The starting design is an antibody Fv that rests its heavy-chain (HC) and light-chain (LC) loops against a helix, a strand and neighboring loops of its target, proteinase inhibitor I13 from Pentapetalae.

Target sequence: MASICEQVEQGKTSWPELVGETGECAATTIKNENPLVNTRIILEGTVIPLIYICDRVLIWVNDKGITIQTPTIG

Starting design: VH: QVQLVQSGAEVKKPGASVKVSCKAFGYTFTSPRMHWVRQAPGQGLEWVGWIRPMDGRTNYAQKFQGRVTMTRDTSISTAYMELSRLRSDDTAVYYCAREKDHYNTLKIWGQGTMVTVSS VL: DIQMTQSPSSVSASVGDRVTIACRASESISTFLNWYQQRPGKAPQLLIYAASLLHSGVPSRFSGSGSGTDFTLTINSLQPEDFATYYCQQDFTSPYTFGGGTKLEIK

Computed backbone of the complex, before any changes:
Amino acid sequence: MASICEQVEQGKTSWPELVGETGECAATTIKNENPLVNTRIILEGTVIPLIYICDRVLIWVNDKGITIQTPTIG
Amino acid sequence: QVQLVQSGAEVKKPGASVKVSCKAFGYTFTSPRMHWVRQAPGQGLEWVGWIRPMDGRTNYAQKFQGRVTMTRDTSISTAYMELSRLRSDDTAVYYCAREKDHYNTLKIWGQGTMVTVSS
Amino acid sequence: DIQMTQSPSSVSASVGDRVTIACRASESISTFLNWYQQRPGKAPQLLIYAASLLHSGVPSRFSGSGSGTDFTLTINSLQPEDFATYYCQQDFTSPYTFGGGTKLEIK
Repeated sequence: MASICEQVEQGKTSWPELVGETGECAATTIKNENPLVNTRIILEGTVIPLIYICDRVLIWVNDKGITIQTPTIG
Repeated sequence: QVQLVQSGAEVKKPGASVKVSCKAFGYTFTSPRMHWVRQAPGQGLEWVGWIRPMDGRTNYAQKFQGRVTMTRDTSISTAYMELSRLRSDDTAVYYCAREKDHYNTLKIWGQGTMVTVSS
Repeated sequence: DIQMTQSPSSVSASVGDRVTIACRASESISTFLNWYQQRPGKAPQLLIYAASLLHSGVPSRFSGSGSGTDFTLTINSLQPEDFATYYCQQDFTSPYTFGGGTKLEIK
């Protein structure tokens, strides 16, 4: 039986097309396209400890709430 | 209007089990995770765990591992928390709480269910 | 598990005062910190998420700051309805632990 991380990573893991969308729109699309992930909106410049979380997608936004880098599992 | 309505108060003896329900209204039940948080009388908040209604996946605080079971029935938009082998220090108000969209913060809270465990 | 320590455990203040409540995480949680208000006999209610973002409908006299391990909740110009207990919670990694709470009593 595949682990939860293996199951999550069998689906879509990166969303380059969402750069330029609002963080909320991006989050909705990501959860629709890979229902096993959890999204979190993060303001650019926020310091994040370097840990890999296999079912998390961080959505980096600028101060206007616009997605500024490719959302990816990690 | 978005709300969570919980089942009524329970009185149990040590060693029994309790199952608390939490019915969701006004939003798509399967999308956000549902958390359970408890509060013993006069004490602080204690995180019990979450369930993801979409697939039933759960995550429990280590303290409750082996005694708690969280389930859901998506056809009636209801989450459940069952706690087994009850003891007197499980006496608490048990809350269900739904995440804020796209965050793990607890935006919508149920009214709480008092569970009293006494001999 | 990440431990959350709040201080003070209680504070007594007058209407109009500025009150600051501290929350410390045992390891870095970046800005993954939430604040809740619980009035007597009621369920908790969200005040602040992501360390500093004010939840919809929360009065602007509430503010949050901090990142990493040290966080504060500030109430400017304390009002009688702010009599409550305040909890921080980290949502960086499971288990999503709460602080012990700070009881605010209005003189």

Numbering runs sequentially along each chain, not by an antibody scheme. HC His102 lies against the target's helix, while HC Tyr103, LC Phe32 and LC Asp91 surround target Arg40. On one flank HC Arg52 meets target Leu36, and on the other LC Phe92 covers target Pro49 and Ile51. All structures and binding effects here are computed, and none has been checked by experiment.

HC His102 touches target Glu24, Ala27 and Ile41. What does HC His102→Tyr do?

Result: The predicted effect is negative. The variant has no reliable pose, so crowding by the larger ring is only a possible explanation. The starting design remains the reference, the best design so far.

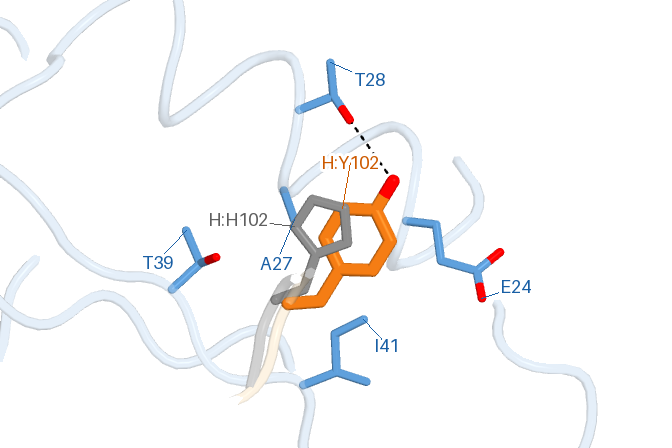
HC His102→Tyr near target Glu24, Ala27 and Ile41, with the old side chain gray, the new one orange and target residues blue. Throughout, dashed lines are the polar contacts of just the one model drawn; the text counts only contacts that most of the models share.

HC Tyr103 rests against target Arg40. How does HC Tyr103→Asp fare?

Result: Predicted binding is reduced, and the model settles on no clear arrangement. Aspartate could pair with arginine, but perhaps cannot replace the broad surface of a ring.

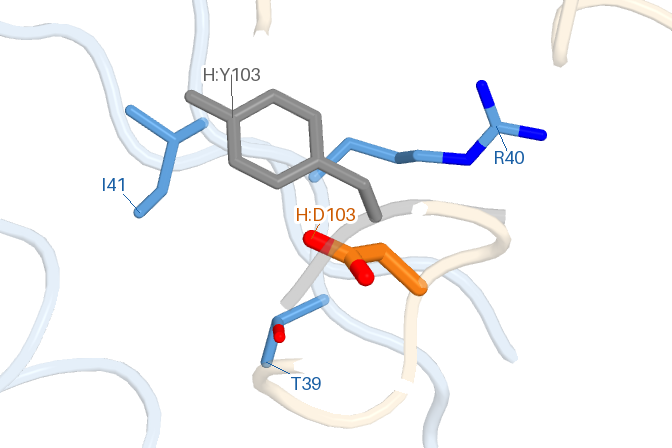
HC Tyr103→Asp beside target Thr39, Arg40 and Ile41.

LC Thr31 only grazes target Arg40 and Thr46. What follows from LC Thr31→Arg?

Result: The mutation is predicted to be beneficial, and this variant becomes the reference. LC Arg31 merely brushes target Leu43 and Thr46, but the antibody shifts. Salt bridges form from HC Arg52 to target Asp55 and from HC Glu99 to target Arg40. These may outweigh the approach of HC Arg33 to the like-charged target Arg40, and the packing lost at target Glu24, Leu36 and Arg40.

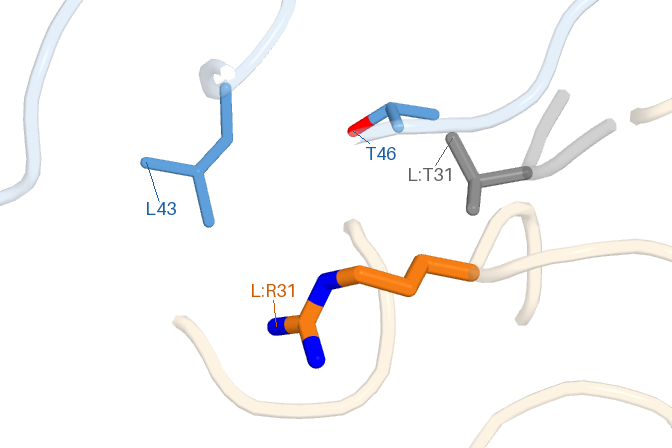
LC Thr31→Arg with target Leu43 and Thr46.

HC Met54 makes glancing contact with target Pro35. What happens with HC Met54→Tyr?

Result: It is predicted to diminish binding sharply. No dependable pose emerges, so the contacts offer no explanation.

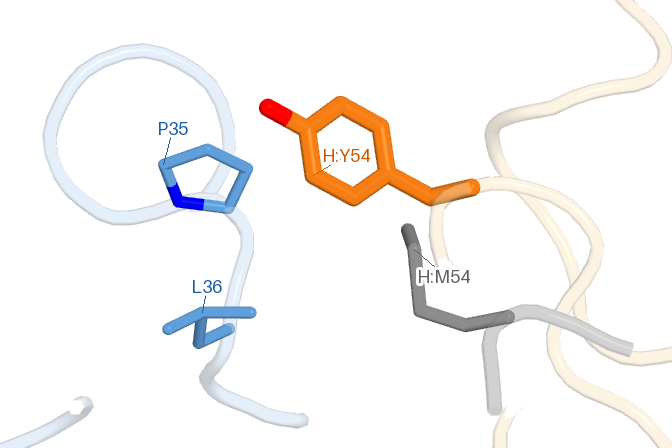
HC Met54→Tyr next to target Pro35 and Leu36.

LC Ser30 hydrogen-bonds to the backbone of target Val47. What is the effect of LC Ser30→Ala?

Result: Predicted binding is greatly reduced, and the antibody's placement becomes uncertain. Alanine lacks the hydroxyl for that bond, on which the shifted pose may depend.

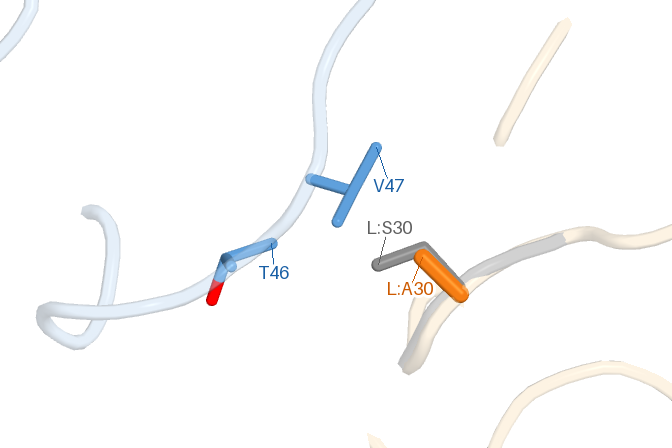
LC Ser30→Ala, overlaid on the reference pose, near target Thr46 and Val47.

HC His102 now contacts target Ala27, Thr39 and Ile41, with a hydrogen bond to Thr39 and a backbone-to-backbone bond with Ile41. How does HC His102→Tyr do in this setting?

Result: The predicted effect is strongly negative, with no trustworthy pose. Tyrosine probably cannot reproduce histidine's close hydrogen-bonded fit along the strand.

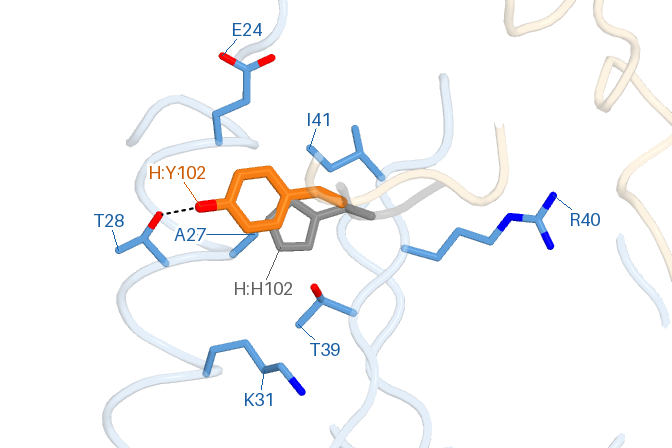
HC His102→Tyr among target Ala27, Thr39, Ile41 and their neighbors.

What about LC Ser30→His, which puts a polar ring where serine bonds to the backbone of target Val47?

Result: This mutation is predicted to be highly deleterious, and the complex is poorly defined. Since both a smaller and a larger residue fare badly, this reference seems to need serine's short-reaching hydroxyl.

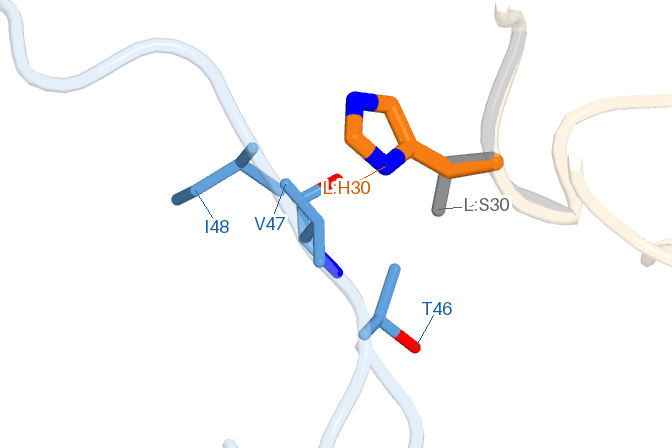
LC Ser30→His, overlaid on the reference pose, beside target Thr46, Val47 and Ile48.

In the current pose, HC Tyr103 leans on target Ile41. What does HC Tyr103→Asp do here?

Result: Predicted binding falls steeply, leaving no convincing pose. A short, charged side chain is plausibly a poor partner for isoleucine.

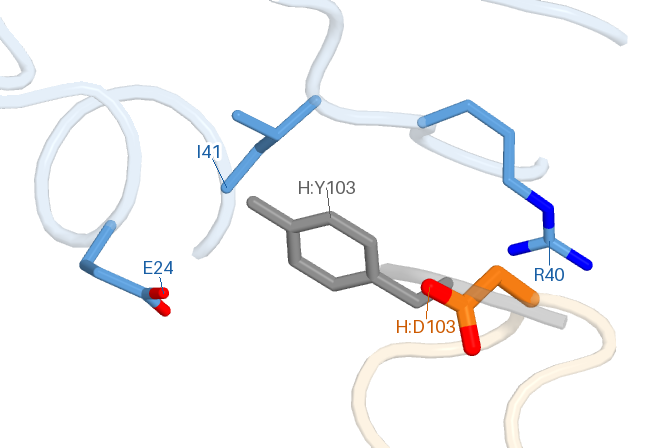
HC Tyr103→Asp, overlaid on the reference pose, with target Glu24, Arg40 and Ile41.

LC Ser30 bonds to the backbone of target Val47, and LC Arg31 skims target Leu43 and Thr46. What do LC Ser30→Ala and LC Arg31→Thr do together?

Result: Predicted binding is improved, making this the new reference. LC Ala30 sits against target Ile48, and LC Thr31 again grazes target Arg40 and Thr46. The pose shifts, giving up the two added salt bridges, relieving the like-charge approach and restoring packing at target Glu24, Leu36 and Arg40.

This variant differs from the start only by LC Ala30, whose methyl group likely suits the nonpolar target Ile48. The same alanine is strongly disfavored beside LC Arg31, so its value appears to depend on its neighbor and the resulting pose.

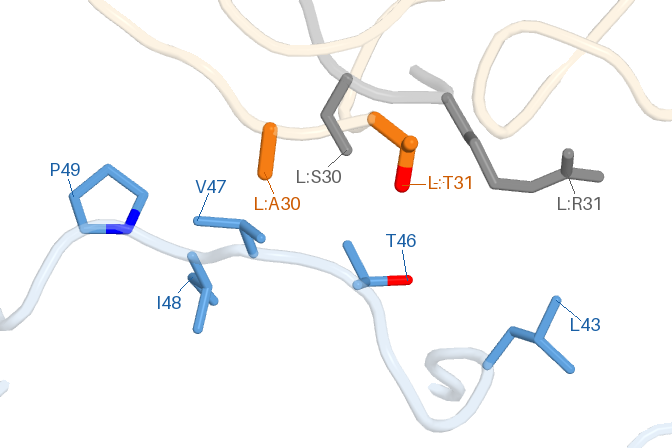
LC Ser30→Ala and LC Arg31→Thr near target Leu43, Thr46, Val47 and Ile48.

LC Ala30 meets target Ile48, while LC Asp91 now scarcely reaches target Arg40. How does LC Ala30→Lys with LC Asp91→Thr turn out?

Result: The pair is predicted to diminish binding greatly, and no firm pose is found. Lysine may be too long, or losing an acid near target Arg40 may be costly; the two effects cannot be separated.

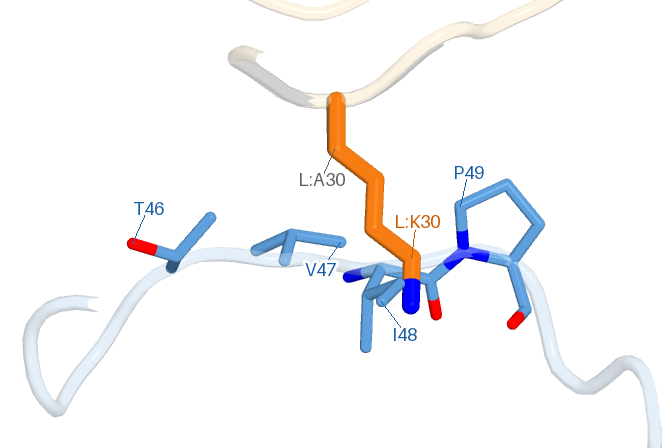
LC Ala30→Lys, overlaid on the reference pose, by target Val47, Ile48 and Pro49.

LC Thr31 lightly touches target Arg40 and Thr46. What comes of LC Thr31→Lys?

Result: The predicted effect is strongly negative, with the binding geometry unresolved. This echoes the pairing of LC Ala30 with LC Arg31, suggesting that a long positive side chain here is a poor match for the neighboring alanine.

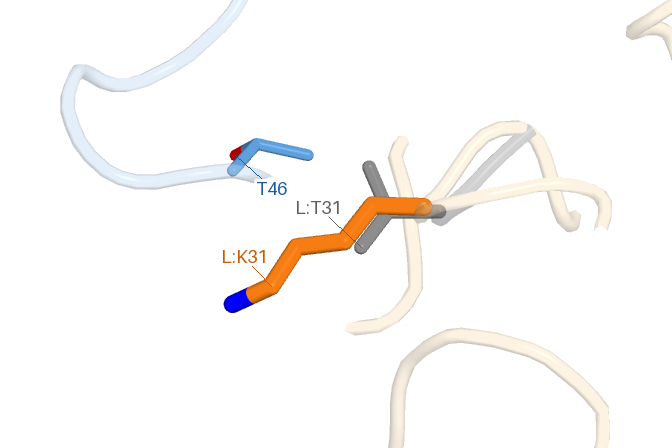
LC Thr31→Lys beside target Thr46.

LC Ala30 contacts target Ile48, and LC Phe92 spans target Ile48, Pro49 and Ile51. What if LC Ala30→Ser is combined with LC Phe92→Tyr?

Result: Predicted binding is much reduced, and the model cannot place the antibody reliably. Each mutation adds a hydroxyl near a hydrophobic patch, where burial may be costly, though neither can take all the blame.

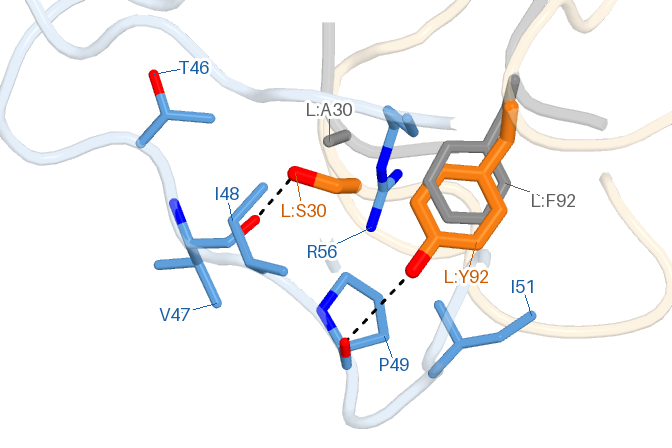
LC Phe92→Tyr and LC Ala30→Ser around target Ile48, Pro49 and Ile51.

HC Arg33 has only marginal contact with target Asn38. How does HC Arg33→Leu fare?

Result: It is predicted to be severely deleterious and yields no credible pose. So slight a contact does not explain the loss; the arginine might support the surrounding loops.

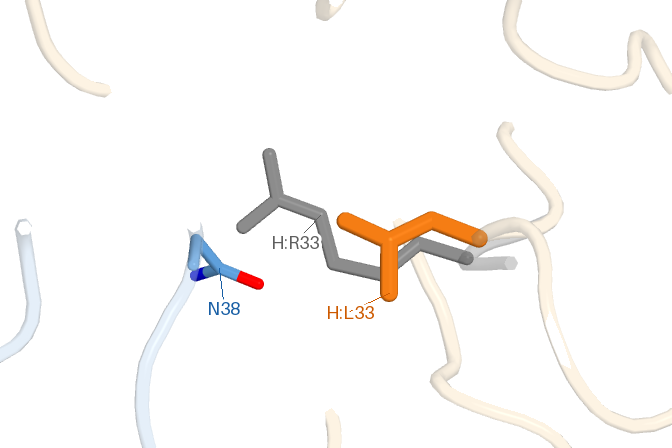
HC Arg33→Leu near target Asn38.

LC Ala30 presents a methyl group to target Ile48. What does LC Ala30→Trp do?

Result: A large drop in binding is predicted, with no settled pose. Tryptophan offers more hydrophobic surface, but there is probably too little room for it.

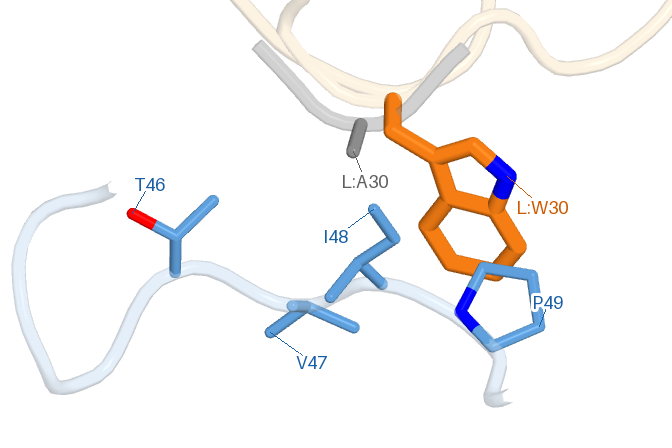
LC Ala30→Trp with target Val47, Ile48 and Pro49.

HC Met54 now lies against target Pro35. What is the effect of HC Met54→Tyr on this reference?

Result: The mutation is predicted to boost binding and is carried forward. HC Tyr54 covers both target Pro35 and Leu36, nonpolar residues that suit an aromatic face. Its opposite effect in the LC Arg31 background suggests that the ring helps only when the pose positions it suitably.

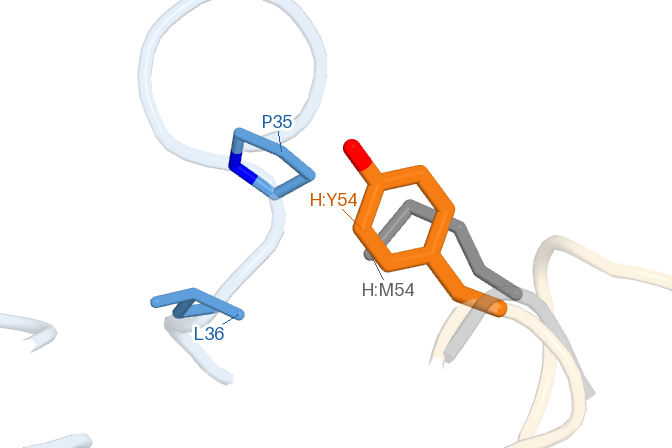
HC Met54→Tyr alongside target Pro35 and Leu36.

HC Arg57 rests on target Ile4. What happens when HC Arg57→Gly removes the side chain?

Result: The predicted effect is positive, and the variant becomes the reference. HC Gly57 makes no lasting target contact. HC Asp55 now packs against target Leu36, while HC Arg52 loses its hydrogen bond to that residue's backbone. Glycine may help indirectly by letting the loop settle differently.

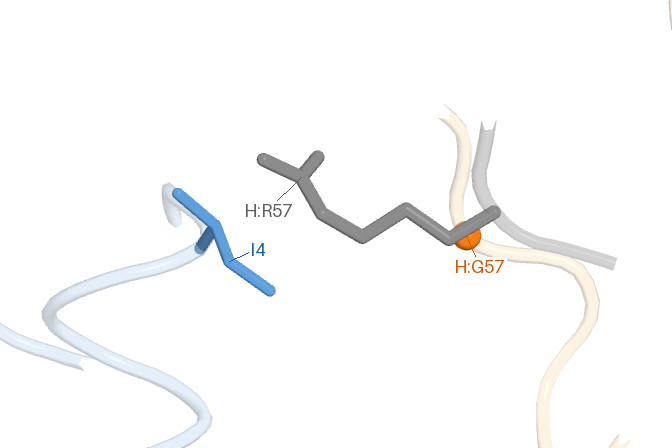
HC Arg57→Gly near target Ile4.

HC His102 now touches target Glu24, Ala27, Thr28 and Ile41. How does HC His102→Tyr compare?

Result: It is predicted to be roughly neutral, so the reference keeps histidine. Tyrosine retains the contacts with target Glu24, Ala27 and Ile41 but not Thr28. This background seems to accommodate the larger ring without profiting from it.

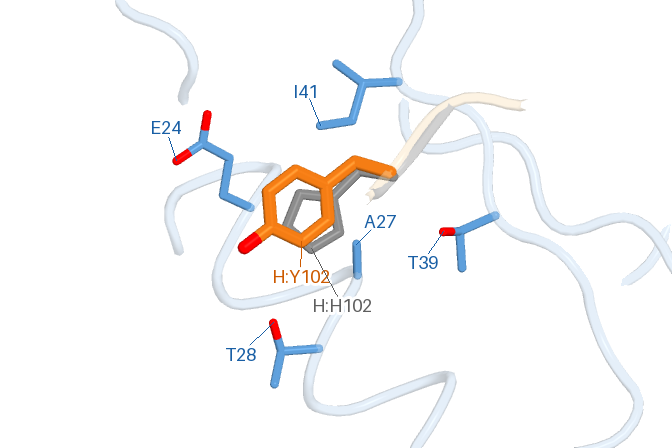
HC His102→Tyr facing target Glu24, Ala27, Thr28 and Ile41.

The best design overall carries LC Ser30→Ala, HC Met54→Tyr and HC Arg57→Gly. Its predicted binding is greatly improved over the start, and its interface is modeled with confidence.

Final design: VH: QVQLVQSGAEVKKPGASVKVSCKAFGYTFTSPRMHWVRQAPGQGLEWVGWIRPYDGGTNYAQKFQGRVTMTRDTSISTAYMELSRLRSDDTAVYYCAREKDHYNTLKIWGQGTMVTVSS VL: DIQMTQSPSSVSASVGDRVTIACRASESIATFLNWYQQRPGKAPQLLIYAASLLHSGVPSRFSGSGSGTDFTLTINSLQPEDFATYYCQQDFTSPYTFGGGTKLEIK

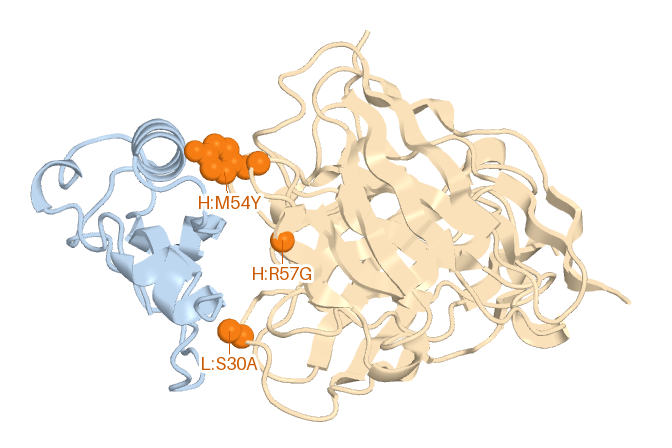
The final complex, with the target pale blue, the binder pale orange and the side chains that differ from the start as orange spheres.

Against this target, the predictions favor ring-shaped side chains across the center of the site: HC His102 between the helix and target Ile41, HC Tyr103 on target Arg40 and Ile41, and LC Phe32 on target Arg40 and Ile42. Polar residues accompany them, with HC Arg33 against target Asn38, HC Asn104 hydrogen-bonded to that same residue, and the backbone of LC Thr31 bonded to target Arg40.

On the flanks, the predictions favor nonpolar surfaces of suitable size. A small LC Ala30 and an aromatic LC Phe92 fit the patch formed by target Ile48, Pro49 and Ile51, while HC Tyr54 covers target Pro35 and Leu36, with a flexible HC Gly57 nearby.

They disfavor aspartate at HC 103, leucine at HC 33, bulk at LC 30, and a long positive side chain at LC 31 beside LC Ala30. LC Thr91 and LC Tyr92 are suspect, though each appears only alongside another mutation. Several of these preferences change with the pose, so a mutation is best judged in the design that will carry it.